Designing a nanobody against a bacterial secondary thiamine-phosphate synthase enzyme

Target sequence: MPRLVGPEQSRLDTFTGSLSYASSSRGEFIDITGDVSDLVWRSGVRNGIVHVHSWHTTAAIRVNENEPLLMDDFRRMLDRLAPPGGYEHDDMERRVGVPPDEPRNGHSHCQHLLLSSSESLPVQERQLLLGPWQRVFLIELDSPRQRQVTVQVAGM

Starting nanobody, numbered sequentially along the chain: QVQLQESGGGLVQAGGSLRLSCAASGTELSKHATGWYRQAPGKEREFVATILRSGTIDYADSVKGRFTISRDNAKNTVYLQMNSLKPEDTAVYYCAVIQVGGPPTRYWGQGTQVTVSS

Structure prediction before any mutation:
């Protein structure tokens, strides 16, 4: 006779790592898959979830195929949906507390809104679980900058 | 085919130094996360030091200030300079690279033994 086996009592472990990247241009897709996978392994978490989080409102995290022509298609799509120019955010005279040298980047914020700052992905057998075409990207939407990414792994 | 070959291990007295090398073929180390790990008898393999794809370097707390990781891109080789060695550093040291050619795959070298006597 089969019996139901309840969940094993165990503590959820967490690990938090940081990544930093120097972006080269607007529309750069930085493949960070390897670095995320390294942090997953280092975490010691065997089965769980990794959360990959951009610290920036003009740099996004997404999963897609790493193919250069497809990257060109993505750039055209984003610029079609949120083209440069015409944003209220870029009217510096109407804003309060504007930092010196604030860029005119309303389009970058809108493109970020369409994408996301984070991805959550499965961890299985101490490995980042991805399909054969999936890569984790940090996407620069504004200009060359130093970009911070947090990788948090949680599980057992 | 990715191949990693460690060298430079050996027997050393506590307080001594060793420099490990890891020569790679079938992959370009500068394009991937690359690092050093170690495994003592009866223990799980643990992280020692990593150079990320971005060039950012990280160390395990137990080795900070004593070990230095570096990479020579022209020689496609990663190094671990180990100073102020302690008996608890005794382990097989492995280099590894994470190559993304589909799902991320971690490739390991054969390992090199480091033994630190008291």

Every structure and binding outcome here was predicted by computation, not measured.

The first design put leucine in place of the binder's Gly102, a CDR3 residue that only grazed the target's Pro132 and Arg135. The substitution appeared to compromise predicted binding severely. No reliable complex emerged, and the starting nanobody remained the baseline. The loop may have needed glycine's small size or backbone freedom.

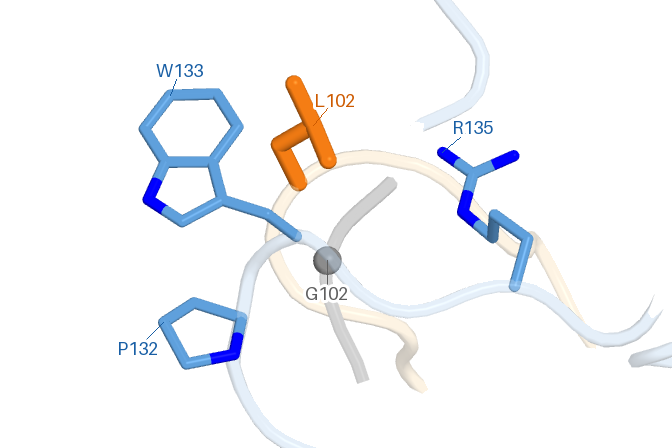
Leucine (orange) in place of the binder's Gly102 (gray), with the target's Pro132, Trp133 and Arg135 (blue). Throughout, dashed lines are the polar contacts of just the one model drawn; the discussion ignores those that don't recur across predictions.

In the binder's CDR2, Asp58 lay against the target's Arg42 and formed a salt bridge with it. With glutamate in place of Asp58, binding was expected to weaken sharply. The model could not place this design with confidence, and it was dropped. Glutamate keeps the charge but is one carbon longer, so reach probably mattered.

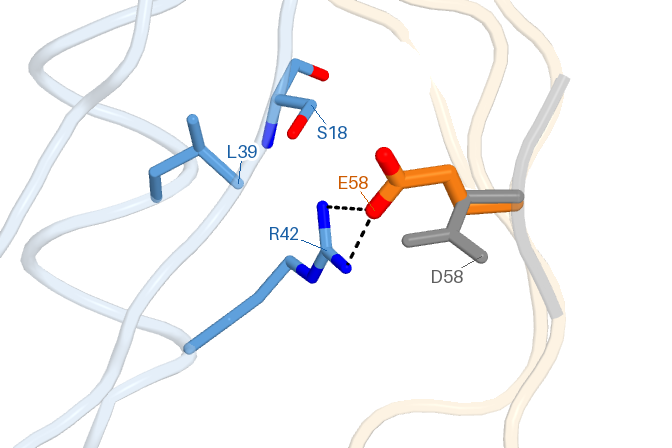
Glutamate in place of Asp58, with the target's Ser18, Leu39 and Arg42.

Next came asparagine in place of the binder's Thr56, a CDR2 residue that brushed the target's Ser20. This design was predicted to bind more strongly and became the baseline. Asn56 lightly touched the target's Ser18, Leu19 and Ser20. Its amide may have suited the edge of this strand, though such faint contacts explained little.

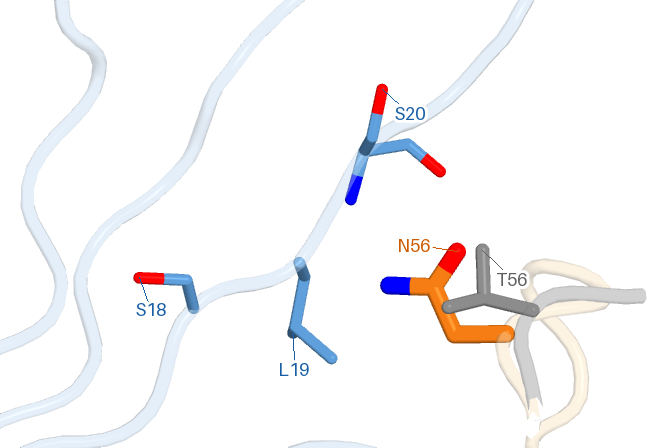
Asparagine in place of Thr56, with the target's Ser18, Leu19 and Ser20.

Another design combined glutamate in place of Arg53 with serine in place of Asn56. In CDR2, Arg53 had hydrogen-bonded to the backbone of the target's Asp31 and, through its own backbone, to Asp35; Asn56 had skimmed target residues 18 to 20. Computationally, this was neither a stronger nor a weaker binder, so the baseline stood. Glu53 kept the backbone bond and rested on the target's Gly34 and Asp35, but brought like charges together, while Ser56 only grazed Ser20. Gains and losses may have cancelled.

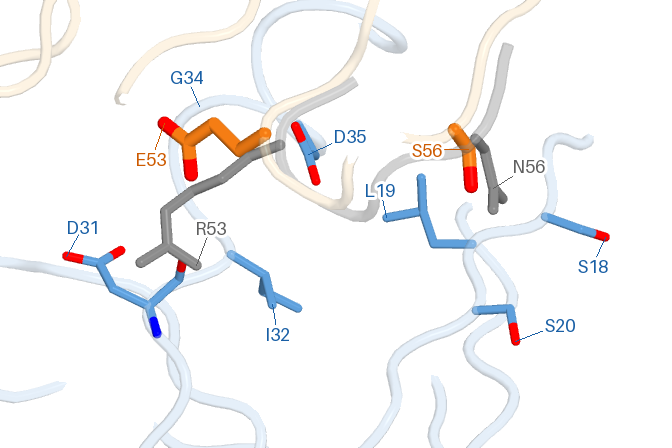
Glutamate in place of Arg53 and serine in place of Asn56, with the target's Ser20, Asp31, Gly34 and Asp35.

Alanine in place of Ser54 was then paired with asparagine in place of Gly102. The binder's Ser54, in CDR2, had leaned on the target's Tyr21 and made a backbone hydrogen bond to Asp35; Gly102 had scarcely reached Pro132 and Arg135. The predicted hold was looser, and neither substitution was kept. Ala54 preserved serine's contacts, and Asn102 met the target's Pro132 and Trp133 and hydrogen-bonded to Arg135. However, the binder's Pro103 lost its packing on Pro132, and Pro104 on Ser37. Replacing glycine may have shifted CDR3, though alanine could have shared the blame.

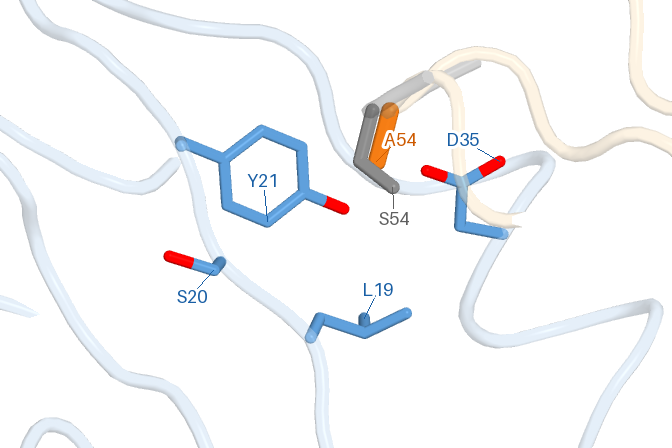
Alanine in place of Ser54, with the target's Tyr21 and Asp35.

The binder's Arg106, in CDR3, formed a salt bridge with the target's Asp38 and lay against Trp41. Phenylalanine in place of Arg106 appeared to damage predicted binding badly. The design gave no trustworthy structure and was discarded. A ring might stack on tryptophan, but it could not replace the charge pairing.

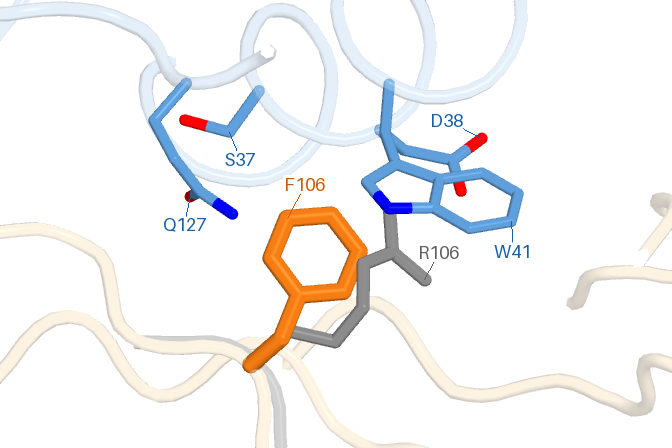
Phenylalanine in place of Arg106, with the target's Asp38 and Trp41.

The following design carried glutamine in place of Ser54 and valine in place of Ile98. Ser54 had contacted the target's Tyr21 and Asp35, while Ile98, in CDR3, had sat on Ser37 and Asp38 of the target helix. Binding was expected to strengthen, and both substitutions entered the baseline. Gln54 stayed on Tyr21 and hydrogen-bonded to the backbone of the target's Ala22, and Val98 settled on Gly34 and Asp38. The binder's Asn56 gained a hydrogen bond to the Ser20 backbone and its Arg53 packed against Asp35, although its Leu52 lost packing on Asp38. Better pairing with the target strand plausibly helped, but neither substitution could be credited alone.

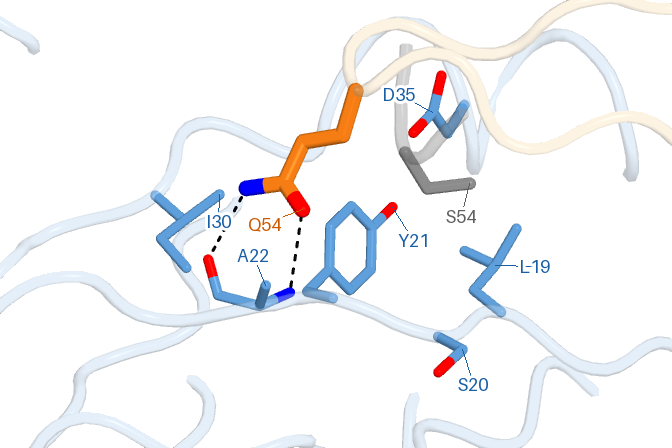
Glutamine in place of Ser54, with the target's Ser20, Tyr21, Ala22 and Asp35.

Arginine in place of Thr50 came together with phenylalanine in place of Asn56, both in the binder's CDR2. Thr50 had lightly touched the target's Asp38 and Arg42, and Asn56 had bonded to the Ser20 backbone. This design seemed, in the prediction, to bind far less strongly than the baseline. It had no dependable placement and was set aside. Arginine may have been crowded or repelled by Arg42, and phenylalanine's ring could not make asparagine's hydrogen bond; either might have been responsible.

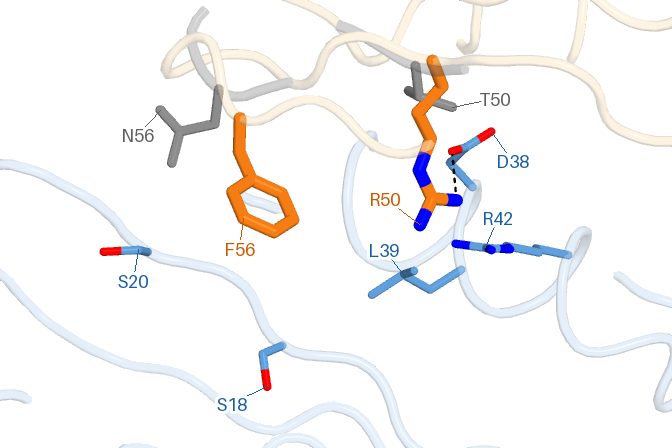
Arginine in place of Thr50 and phenylalanine in place of Asn56, with the target's Ser20, Asp38 and Arg42.

Methionine in place of Arg106 altered the binder residue that paired with the target's Asp38 and rested on Trp41. The result was a much weaker predicted binder, and the baseline kept arginine. No credible complex was found. Methionine is long and flexible but uncharged, which again suggested a need for the salt bridge.

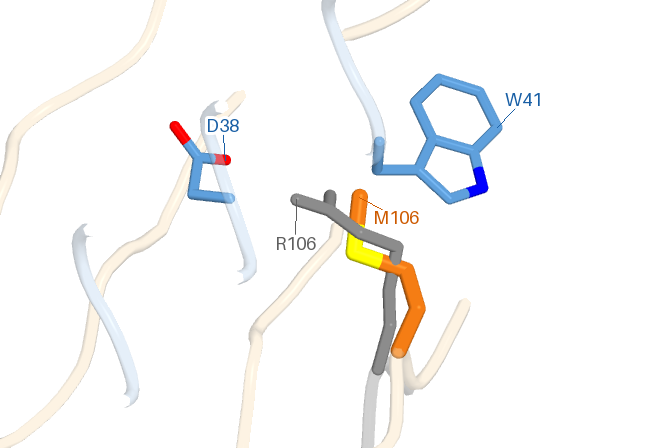
Methionine in place of Arg106, with the target's Asp38 and Trp41.

Then came histidine in place of the binder's Val98, which sat against the target's Gly34 and Asp38. The computed hold became far looser, and valine stayed. The binding arrangement was uncertain, but a polar ring probably fitted poorly where branched, nonpolar valine and isoleucine had both nestled against the helix.

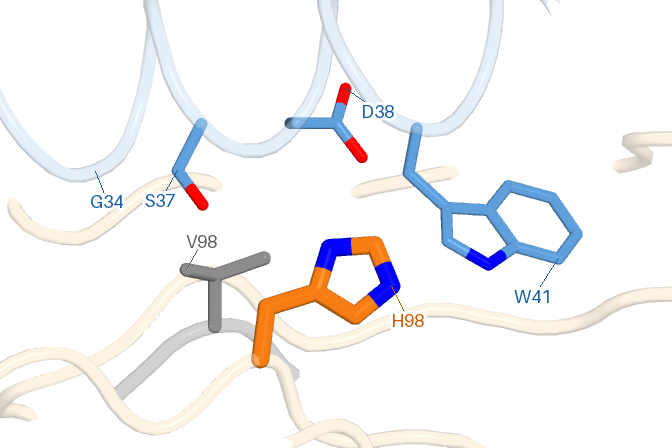
Histidine in place of Val98, with the target's Gly34, Ser37 and Asp38.

Further along the binder's CDR3, Val100 packed against the target's Thr33 and Arg135. Tyrosine in place of Val100 appeared to undermine predicted binding heavily and was not retained. With no reliable structure to inspect, one plausible explanation was that the ring needed more room than this spot offered.

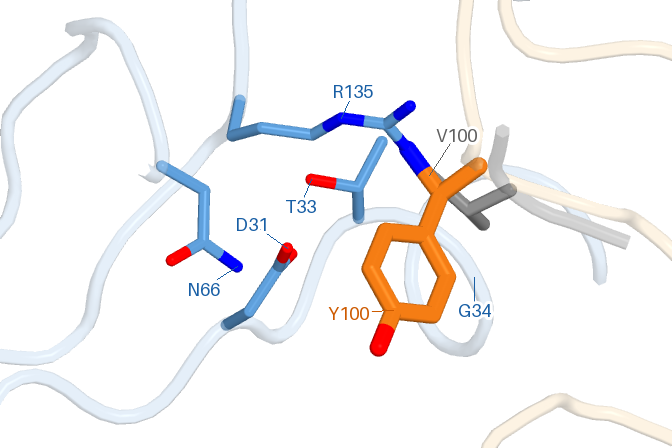
Tyrosine in place of Val100, with the target's Thr33, Gly34 and Arg135.

The binder's Leu52, in CDR2, rested on the target's Asp35. With phenylalanine in place of Leu52, binding was expected to strengthen, and this design became the baseline. Phe52 kept that contact and also reached the target's Leu19 and Leu39, probably covering a hydrophobic patch between strand and helix. The binder's Ala33 now packed against the target's Asp38, and its Thr50 hydrogen-bonded to the same residue, suggesting a closer overall fit.

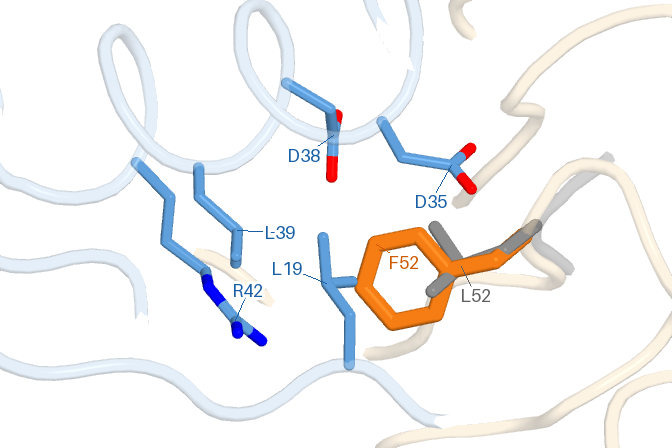
Phenylalanine in place of Leu52, with the target's Leu19, Asp35 and Leu39.

Aspartate in place of Gln54 changed the binder side chain that lay on the target's Tyr21 and bonded to the Ala22 backbone. This design was predicted to bind much less strongly than the baseline, which kept glutamine. It could not be positioned confidently. Serine and alanine, also short, had both allowed a complex, so negative charge near the target's Asp35 was a likelier problem than length alone.

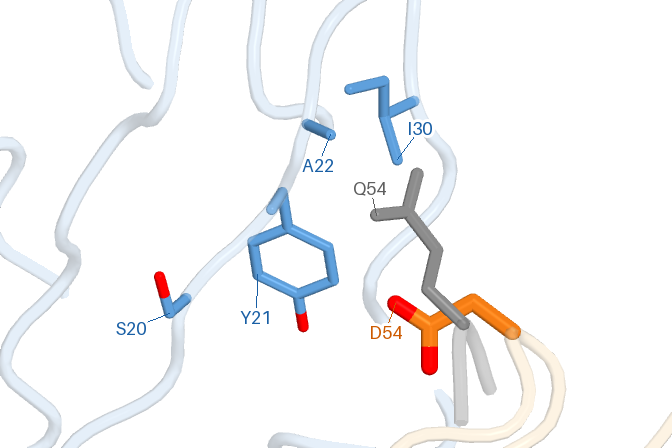
Aspartate in place of Gln54, with the target's Tyr21 and Ala22.

The next design joined tyrosine in place of Asp58 with aspartate in place of Gly101. The binder's Asp58 had formed the salt bridge to the target's Arg42, and the backbone of Gly101, in CDR3, had hydrogen-bonded to Arg135. It was by far the weaker binder in the prediction, and the baseline was unchanged. No convincing complex resulted. Losing the charge pair or restricting the loop could each have caused this.

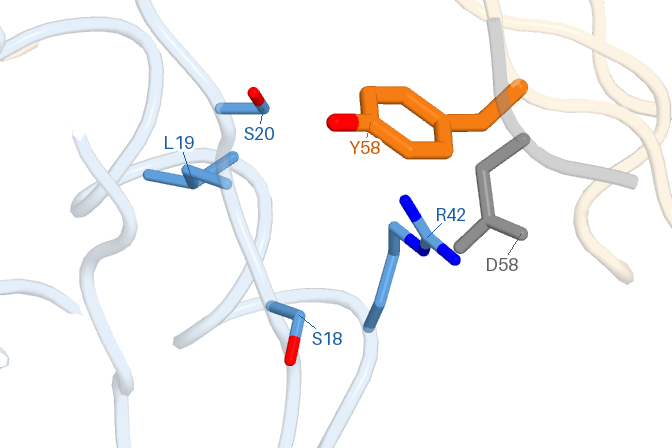
Tyrosine in place of Asp58, with the target's Ser18, Leu19 and Arg42.

Tyrosine in place of Arg106 revisited the binder's contact with the target's Asp38 and Trp41. The modelled hold was much looser, so arginine remained. Again there was no reliable structure. Even a ring with a hydrogen-bonding hydroxyl apparently could not stand in for the positive charge.

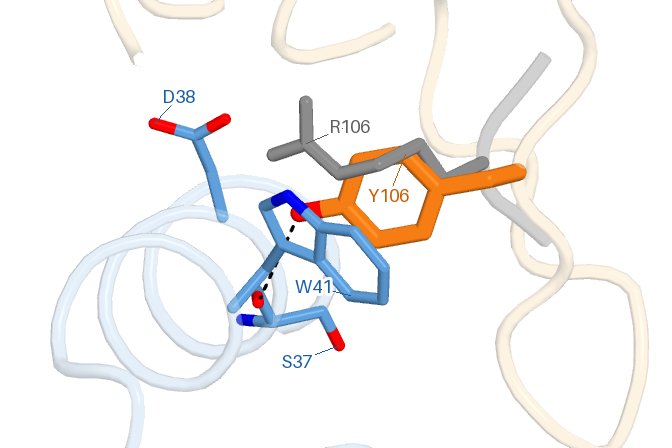
Tyrosine in place of Arg106, with the target's Ser37, Asp38 and Trp41.

The binder's Arg53 still hydrogen-bonded to the backbone of the target's Asp31 and used its own backbone to bond to Asp35. Serine in place of Arg53 appeared to boost predicted binding and was carried forward. Ser53 gave up Asp31 but kept the backbone bond to Asp35 and added one from its hydroxyl. A short donor probably secured that aspartate more effectively than long, mobile arginine.

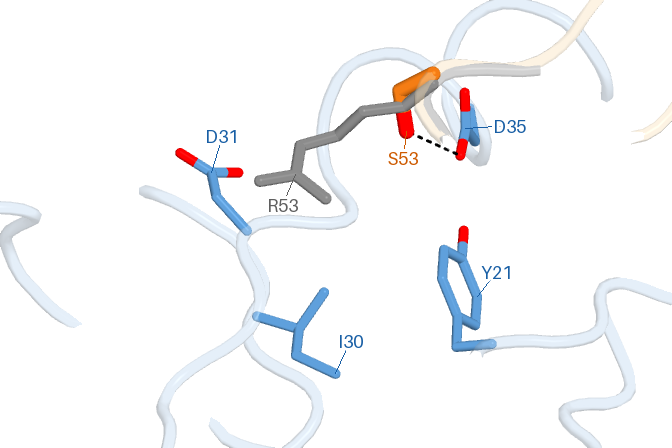
Serine in place of Arg53, with the target's Asp31 and Asp35.

That design was the best overall, carrying Phe52, Ser53, Gln54, Asn56 and Val98. Its interface was modelled with confidence, and its predicted binding far exceeded that of the starting nanobody.

Final sequence: QVQLQESGGGLVQAGGSLRLSCAASGTELSKHATGWYRQAPGKEREFVATIFSQGNIDYADSVKGRFTISRDNAKNTVYLQMNSLKPEDTAVYYCAVVQVGGPPTRYWGQGTQVTVSS

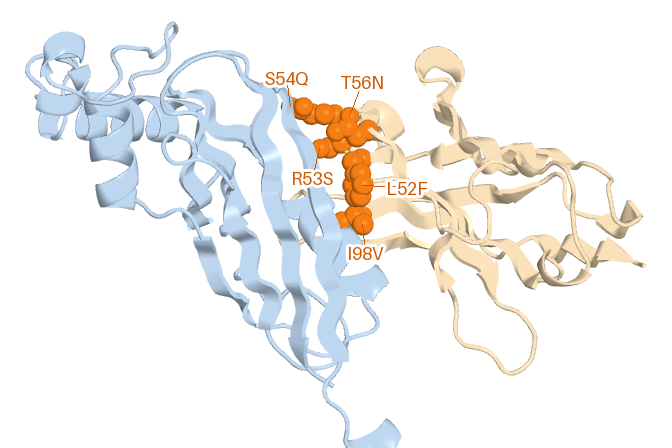
The final complex, with the target pale blue, the binder pale orange and the side chains that differ from the start as orange spheres.

For this target, the predictions favored a binder that gripped the helix from Thr33 to Arg42 with matched charges: arginine at binder position 106 for the target's Asp38, and aspartate at 58 for Arg42. The framework's Tyr37, Arg45 and Trp108 covered the target's Trp41 and its Phe47 met Arg42, though none was varied. In CDR2, the preference was for an aromatic ring at 52 against the target's leucines, a small donor at 53 for Asp35, and neutral amides at 54 and 56 for the strand backbone. In CDR3, it was for compact nonpolar residues at 98 and 100, followed by the original glycines and prolines. The predictions argued against uncharged residues at 106, a longer acid at 58, negative charge at 54, and bulky side chains at 98, 100 or 102.